Target, glutaredoxin: MFRIYGKEGCGSCQKLIMVMELLGKEYDYLILGDDFTEDEFEEKFPNKTLLPQVEYDGKYIGNGNETVQYLKEHRIF

Starting nanobody, numbered sequentially along the chain: QVQLVESGGGLVQAGGSLRLSCAASGIPIILLSMAWYRQDPGKQRALVARISILGITYYDDSVKGRFTISRDNAKNTVHLQMNSLKPEDTAVYYCNAIDPYKARKYWGQGTQVTVSS

Backbone model:
């Protein structure tokens, strides 16, 4: 399962969520302020400044663009 | 404003069934990814079932074959049919919606499900 750490109204978050919906991927969407704090984010993703940040089955994948690239490399179209 | 209102929770004996309903207002559910989450005391909410904007369904392994998520776009309502209930299914169940176009989530108030042995 993908876990997407993002923020309300974030453009890259919007794009990634739509990609997950269109590809039929199982994901959980977490929102800064509601689901995690800035301190929790920094602890989990040291020195990462972009949103979203994404895990797959507990393994770090990357930000939104890196996740789209991961989907291309590790998924059947 | 978007509102989600759950109903259908209650007390049931093990092996029984319940049907949860979530009535949405403020936005057509055809535009939303709809889900049910559960929360146990002292724990974070956990995904139970999701139905995507394309109608693709996902279930937690613990409920597969027993629970069915469905949507009624005409009534703007999502349902969770809960069959073969077990005491470990006891939790507060929350309706959830994700708006992919806005990267927003909405939550209902929750409905208690209690399964007695």
């Amino acid at each position: 399962m993908f876990r997407i750490y993002g923020k309300e109204g974030c453009g890259s978050c919007q794009k990634l969520i739509m990609v997950m919906e269109l590809l039929g991927k199982e994901y959980d969407y977490l929102i800064l302020g509601d689901d995690f704090t800035e301190d929790e984010f920094e602890e989990k993703f040291p020195n990462k400044t972009l949103l979203p940040q994404v895990e797959y089955d507990g393994k770090y994948i990357g930000n939104g663009n890196e996740t789209v690239q991961y989907l291309k490399e590790h998924r059947i179209f | 404003q978007v509102q989600l209102v759950e109903s259908g929770g209650g007390l049931v004996q093990a092996g029984g069934s319940l049907r949860l309903s979530c009535a949405a207002s403020g936005i057509p559910i055809i535009l939303l990814s709809m889900a049910w989450y559960r929360q146990d005391p002292g724990k974070q909410r956990a995904l139970v079932a999701r139905i995507s904007i394309l109608g693709i369904t996902y279930y937690d392994d613990s409920v597969k074959g027993r629970f069915t998520i469905s949507r009624d776009n005409a009534k703007n309502t999502v349902h969770l049919q809960m069959n073969s209930l077990k005491p470990e299914d006891t939790a507060v169940y929350y309706c959830n919606a994700i708006d992919p176009y806005k990267a927003r989530k909405y939550w209902g108030q929750g409905t208690q499900v209690t399964v007695s042995s």

Every structure and outcome here is a computed prediction, and none is a laboratory measurement.

## Round 1: Pro100 to Asn

Scoring of Pro100 to Asn places its predicted binding far below the starting design. In the binder's CDR3 loop, Pro100 rests against Ile17 and Met18 on a target helix. With Asn, the model cannot place the binder reliably. A polar amide probably suits this greasy patch poorly, and the loop also loses proline's rigidity.

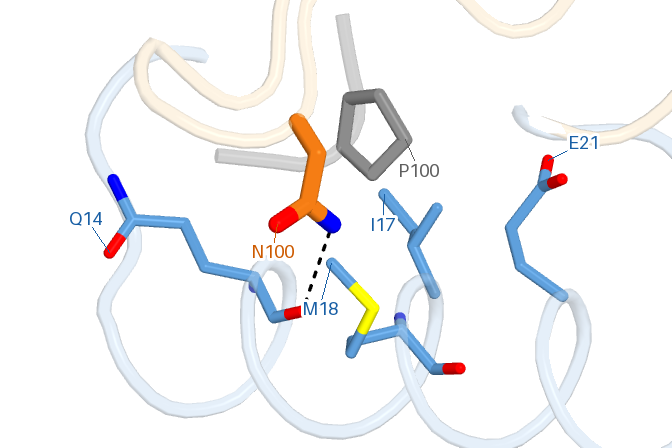
Pro100 to Asn near Gln14, Ile17, Met18 and Glu21, with the old side chain gray, the new one orange and target residues blue. Throughout, dashed lines are the polar contacts of just the one model drawn; the discussion ignores those that don't recur across predictions.

## Round 2: Ser33 to Arg

Were the binder to take on Ser33 to Arg in CDR1, predicted binding would stay about the same. Ser33 hydrogen-bonds to target Glu21, whereas Arg lies against Glu21 and bonds to the backbone of target Tyr27. Binder Arg50 also gains a hydrogen bond to the target's Gly24 backbone and a salt bridge to its Glu26. The added contacts bring no net benefit, so Ser33 stays.

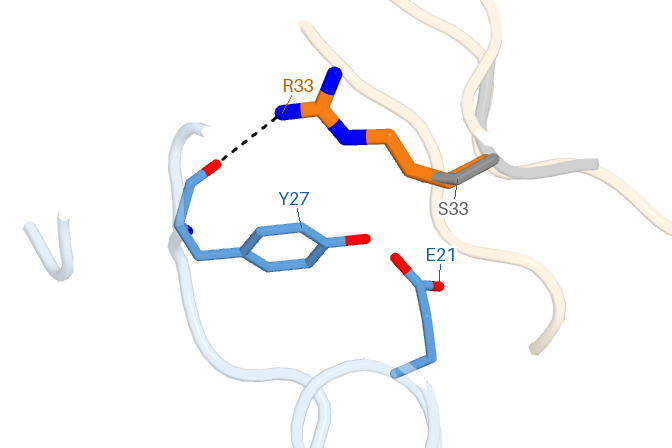
Ser33 to Arg, with target Glu21 and Tyr27.

## Round 3: Ile53 to Leu and Tyr58 to His

For Ile53 to Leu with Tyr58 to His, both in CDR2, the model expects binding to rise. Leu53 keeps the same contacts with target Met18 and Glu21, including a backbone hydrogen bond to Glu21. Tyr58 only leans on target Glu26, while His also reaches Lys25 and hydrogen-bonds to the Gly24 backbone. The smaller polar ring may fit this target loop better, but neither edit is tested alone. Both enter the working design.

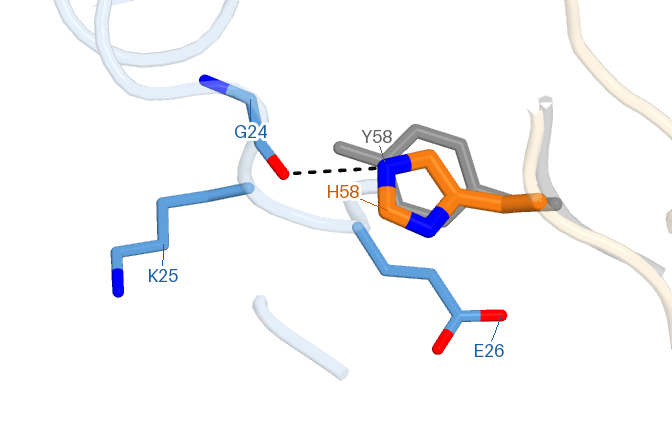
Tyr58 to His, with target Gly24, Lys25 and Glu26.

## Round 4: Pro100 to Val

Flag on Pro100 to Val: predicted affinity loss. Val still meets target Ile17 and Met18. Elsewhere, binder Arg50 gains contact with target Tyr27, and binder Ala103 loses target Cys13. Since hydrophobic contact survives at position 100, proline's hold on the loop shape may be what is missing. Pro100 stays.

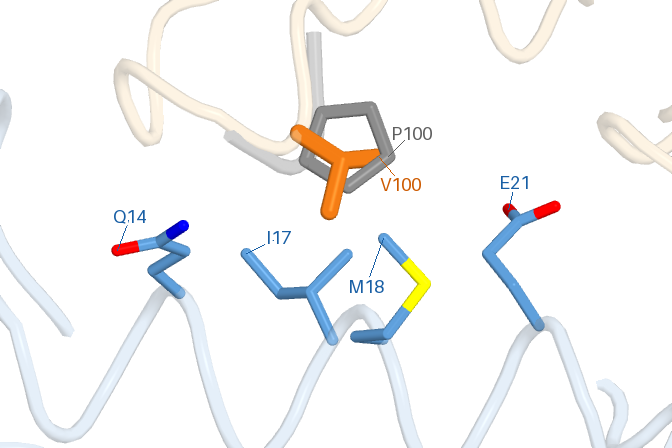
Pro100 to Val, with target Gln14, Ile17, Met18 and Glu21.

## Round 5: Leu53 to Tyr and Tyr59 to Lys

Scoring of Leu53 to Tyr with Tyr59 to Lys puts predicted binding far below the working design. Tyr53 retains the contacts with target Met18 and Glu21, and CDR2 position 59 only grazes target Glu26 before and after. The contacts do not explain the drop, and neither edit can be singled out. Both are discarded.

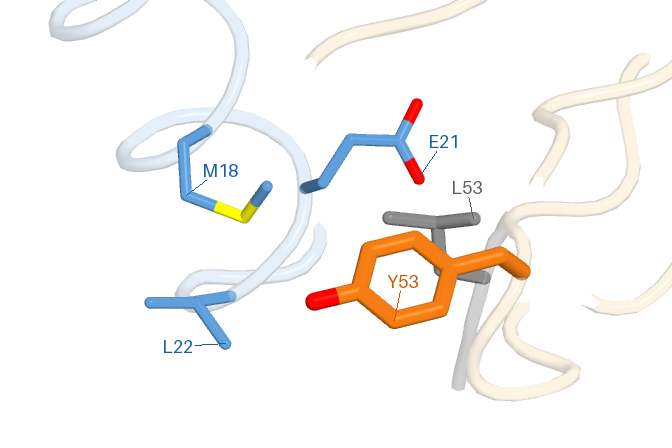
Leu53 to Tyr, with target Met18, Glu21 and Leu22.

## Round 6: Pro100 to Lys

With Pro100 to Lys, the expected result is a large loss of binding. As with Asn, no dependable docked structure emerges. Lys would bring a flexible, charged chain to the target's hydrophobic Ile17 and Met18, and nearby Glu21 apparently offers no rescue. The working design keeps Pro100.

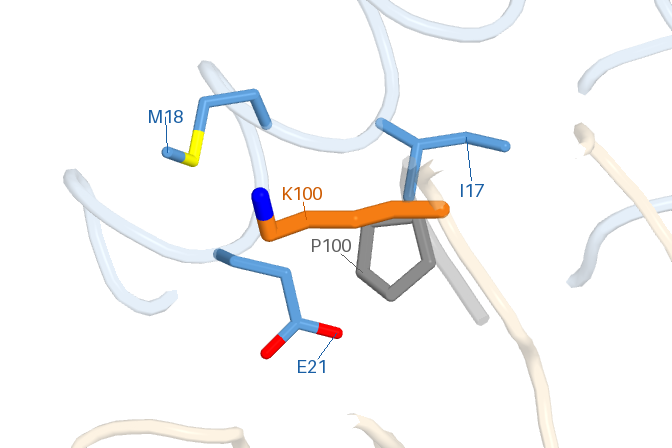
Pro100 to Lys, with target Ile17, Met18 and Glu21.

## Round 7: Ala103 to Gln

For Ala103 to Gln, the model expects binding to fall sharply. In CDR3, Ala103 nestles among target Cys13, Gln14 and Tyr29, and makes a backbone hydrogen bond to Tyr29. With Gln, the binder's position becomes uncertain. The space between the target's helix and strand probably fits a methyl group and little more. Ala103 stays.

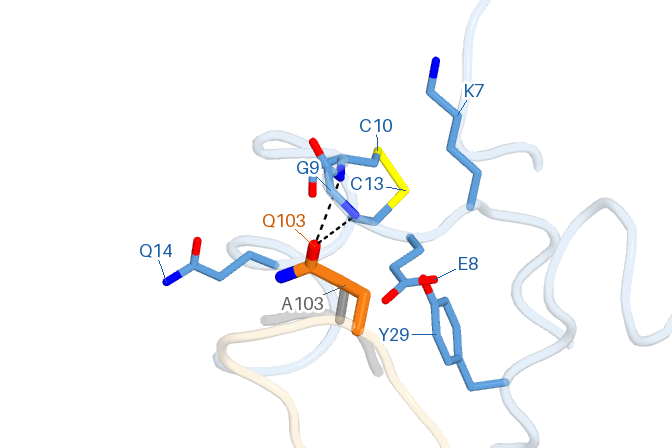
Ala103 to Gln, with target residues including Cys13, Gln14 and Tyr29.

## Round 8: Arg50 to Glu

Flag on Arg50 to Glu: large predicted affinity loss. Arg50, in CDR2, only brushes target Tyr27, but Glu sets a negative charge against target Glu26. Binder Leu47 gains contact with Glu26, while binder Ala103 loses target Cys13. Repulsion between the two acids is the likely cost, and the edit is dropped.

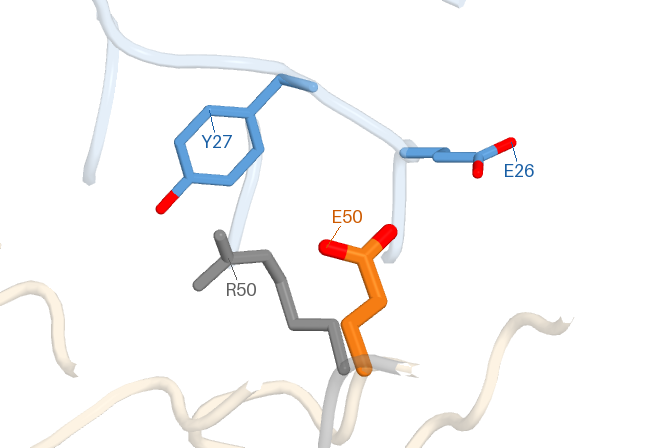
Arg50 to Glu, with target Glu26 and Tyr27.

## Round 9: Tyr101 to Ser

Scoring of Tyr101 to Ser places predicted binding above the working design. This CDR3 residue makes a backbone hydrogen bond to target Gln14 with either side chain, so the contacts do not account for the gain. The ring touched target Met18 in the starting design but no longer does by this round, and may be needless bulk. Ser101 is carried forward.

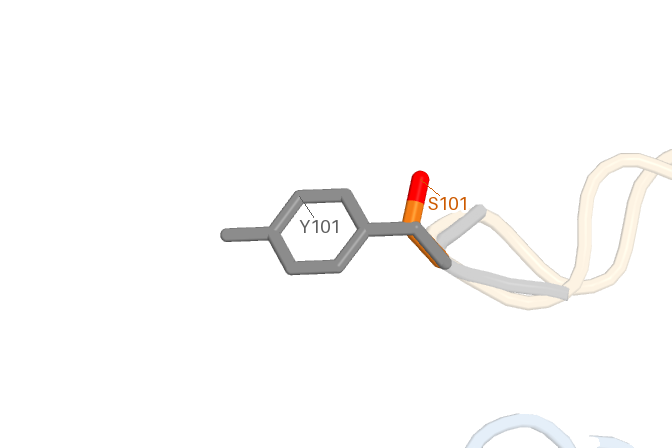
Tyr101 to Ser, with no target residue close enough to be drawn.

## Round 10: Pro100 to Met

Were the binder to take on Pro100 to Met, predicted binding would suffer greatly. Met keeps target Ile17 and Met18 and extends to Glu21, while binder Leu53 loses its own packing against Glu21. The longer chain may crowd its neighbor as well as loosen the loop. Hydrophobicity alone seems insufficient here, and Pro100 remains.

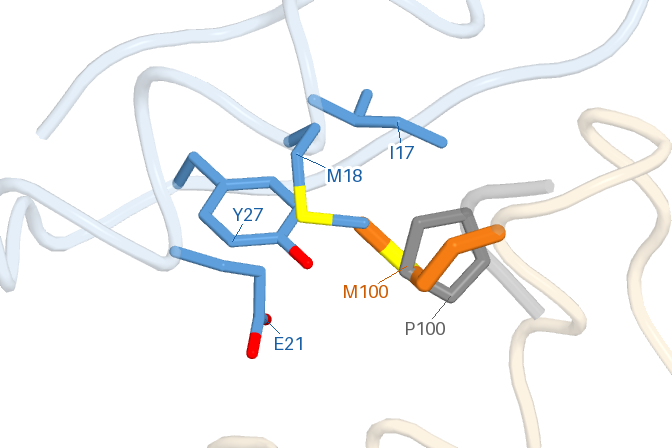
Pro100 to Met, with target Ile17, Met18, Glu21 and Tyr27.

## Round 11: Arg104 to Leu

For Arg104 to Leu, the model expects binding to fall. Arg104, in CDR3, lies along target Glu8 and forms a salt bridge with it. Leu preserves the touch but cannot pair with the charge, which probably explains the loss. Arg104 is retained.

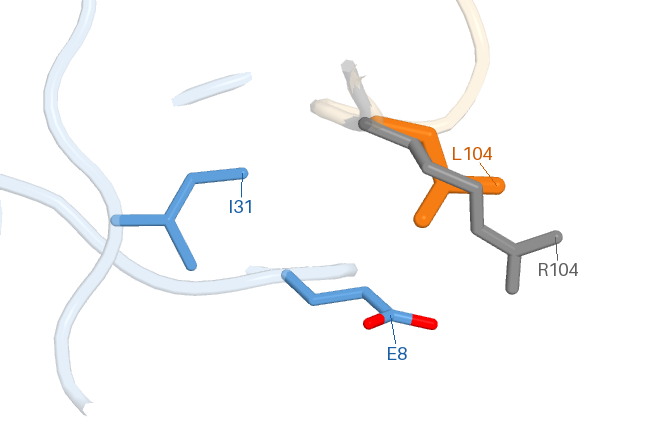
Arg104 to Leu, with target Glu8 and Ile31.

## Round 12: Lys105 to Val

Flag on Lys105 to Val: steep drop in predicted affinity. In CDR3, Lys105 lies across Tyr29 and Ile31 of the target strand, hydrogen-bonds to the Tyr29 backbone and forms a salt bridge with target Asp35. Val keeps the packing but loses both polar links, suggesting that the charged tip matters greatly. Lys105 stays.

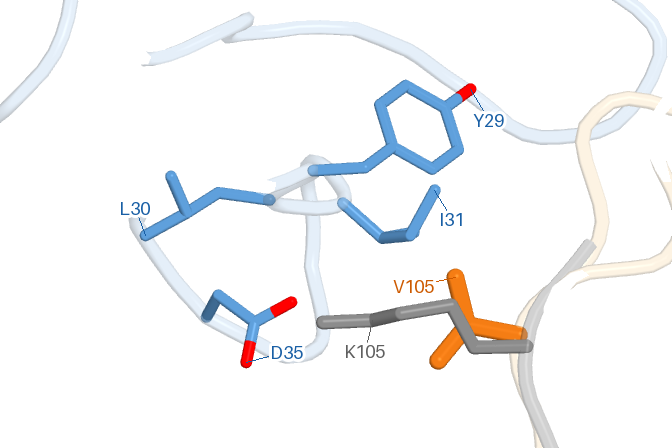
Lys105 to Val, with target Tyr29, Leu30, Ile31 and Asp35.

## Round 13: Ser101 to Ala

Scoring of Ser101 to Ala leaves predicted binding about level with the working design. The backbone hydrogen bond to target Gln14 persists. The serine hydroxyl therefore seems dispensable, and the earlier gain more likely comes from shedding the tyrosine ring. Ser101 stays in place.

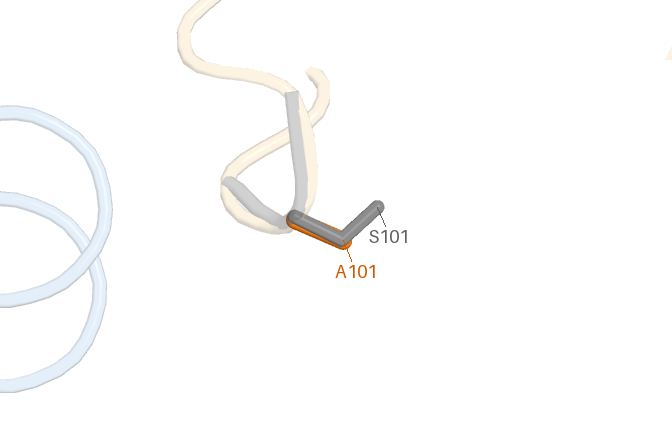
Ser101 to Ala, with no target residue near enough to be drawn.

## Round 14: Lys105 to Arg

With Lys105 to Arg, the predicted result is a loss of binding, though a milder one than with Val. Arg keeps the target's Ile31, Asp35 and Tyr29 backbone as partners and adds a salt bridge to its Asp34, but no longer packs against Tyr29. Lysine's fit along the strand appears to count for more than an extra charge pair. The edit is dropped.

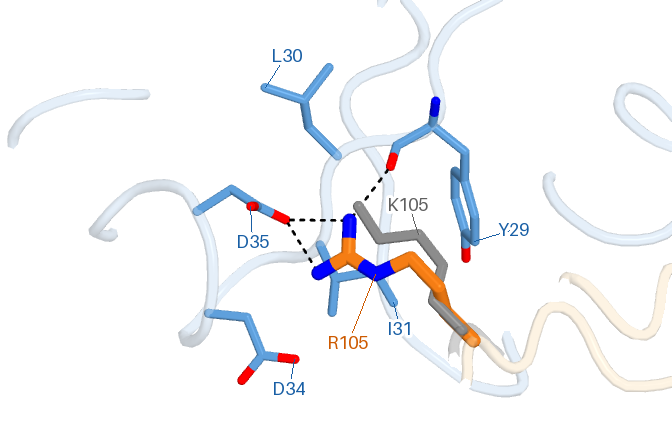
Lys105 to Arg, with target Tyr29, Ile31, Asp34 and Asp35.

## Round 15: Ala103 to Glu

For Ala103 to Glu, the model expects binding to fall steeply. It finds no trustworthy arrangement to replace alanine's fit among target Cys13, Gln14 and Tyr29. Neutral Gln fares similarly, so size is a likelier shared cause than charge. Ala103 remains.

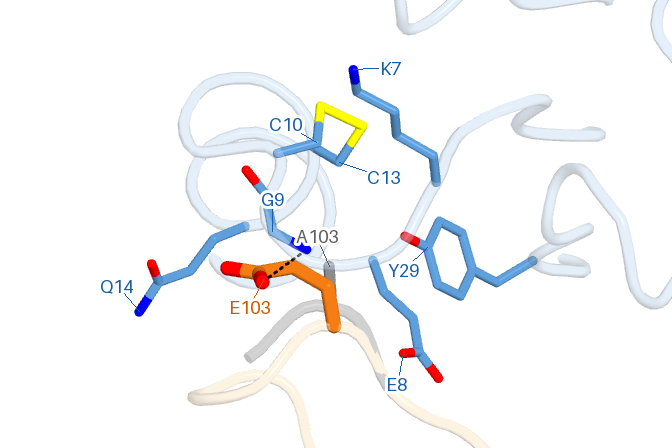
Ala103 to Glu, with target residues including Glu8, Cys13, Gln14 and Tyr29.

## Round 16: Ser52 to Leu

Flag on Ser52 to Leu: predicted affinity gain. Ser52, in CDR2, scarcely reaches target Glu21, while Leu settles against Glu21, Gly24 and Tyr27. Binder His58 also gains a hydrogen bond to the backbone of target Glu26. Leu seems to fill a vacant space where the target helix turns toward the strand, and it joins the working design.

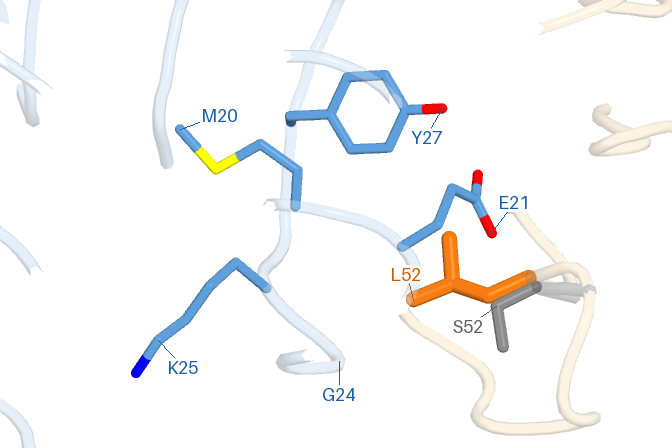
Ser52 to Leu, with target residues including Glu21, Gly24 and Tyr27.

## Round 17: Ser33 to Tyr

Scoring of Ser33 to Tyr puts predicted binding below the working design. Tyr trades the hydrogen bond to target Glu21 for packing against Ile17 and Glu21. Meanwhile, binder Leu53 loses target Met18, Pro100 loses target Ile17, and His58 loses its bond to the target's Glu26 backbone. Arg was tolerated earlier, so the trouble may be the rigid ring displacing its neighbors more than size alone. Ser33 stays.

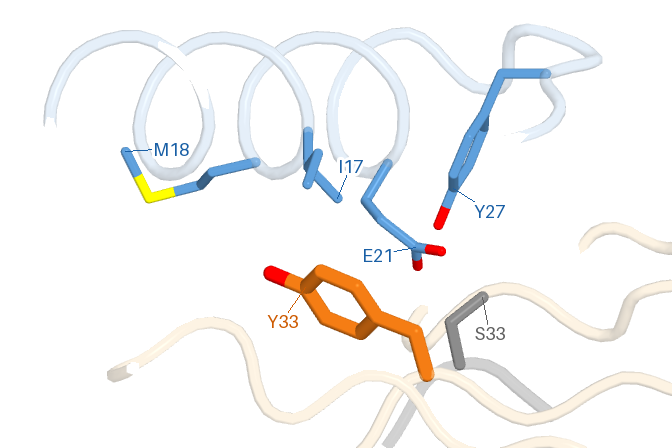
Ser33 to Tyr, with target Ile17, Met18, Glu21 and Tyr27.

## Round 18: Arg50 to Tyr and Leu52 to Tyr

Were the binder to take on Arg50 to Tyr and Leu52 to Tyr, predicted binding would be far weaker. Position 50 swaps packing against target Tyr27 for hydrogen bonds to Glu21 and Tyr27. Tyr52 keeps target Glu21 and Gly24, leaves Tyr27, and contacts Lys25, bonding to its backbone.

Elsewhere, the binder's framework Tyr37 loses its hydrogen bond to target Asp28, and His58 loses both its bond to target Gly24 and its contact with Lys25. The two rings may crowd the site, though their effects cannot be separated. Neither is kept.

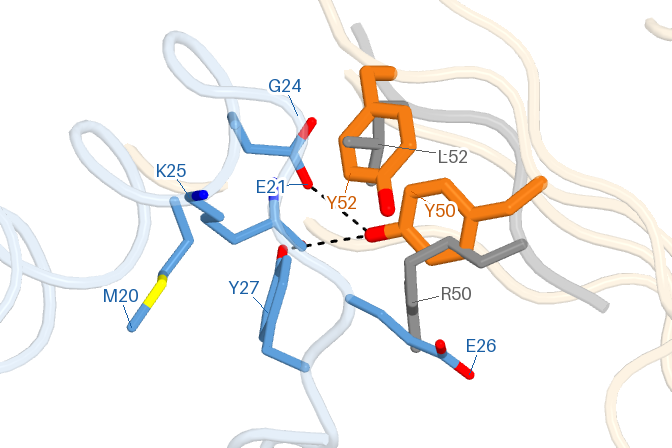
Arg50 to Tyr and Leu52 to Tyr, with target residues including Glu21, Gly24, Lys25 and Tyr27.

## The final design and what the target favors

The best design overall comes from round 16 and carries Ser52 to Leu, Ile53 to Leu, Tyr58 to His and Tyr101 to Ser. Its interface is modelled with confidence, and its predicted binding is far better than that of the starting design.

Final sequence: QVQLVESGGGLVQAGGSLRLSCAASGIPIILLSMAWYRQDPGKQRALVARILLLGITHYDDSVKGRFTISRDNAKNTVHLQMNSLKPEDTAVYYCNAIDPSKARKYWGQGTQVTVSS

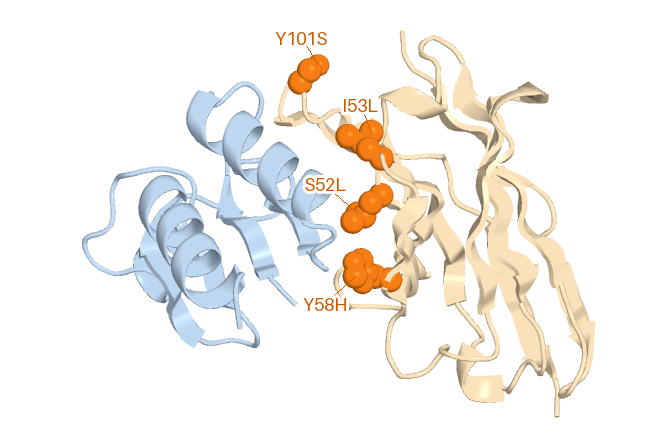
The final complex, with the target pale blue, the binder pale orange and the side chains that differ from the start as orange spheres.

In CDR3, the predictions favor a close fit and paired charges. They prefer Pro100 against the target's Ile17 and Met18, and tiny Ala103 among its Cys13, Gln14 and Tyr29. Arg104 pairs with target Glu8, and Lys105 reaches target Asp35 while lying along the strand. Position 101 binds through its backbone and does well with small Ser or Ala.

In CDR2, they favor a medium aliphatic side chain at 52, against the target's Glu21, Gly24 and Tyr27. Leu53 beside the target helix and His58 bonded to the target backbone are supported as a pair. Ser33 in CDR1 and Tyr37 in the framework supply hydrogen bonds to target Glu21 and Asp28, respectively.

The predictions argue against replacing Pro100, enlarging Ala103, removing the positive charge at 104 or 105, or placing an acid at 50 near target Glu26. They also disfavor tyrosine at 33, or at 50 and 52 together, where new contacts come at the expense of existing ones.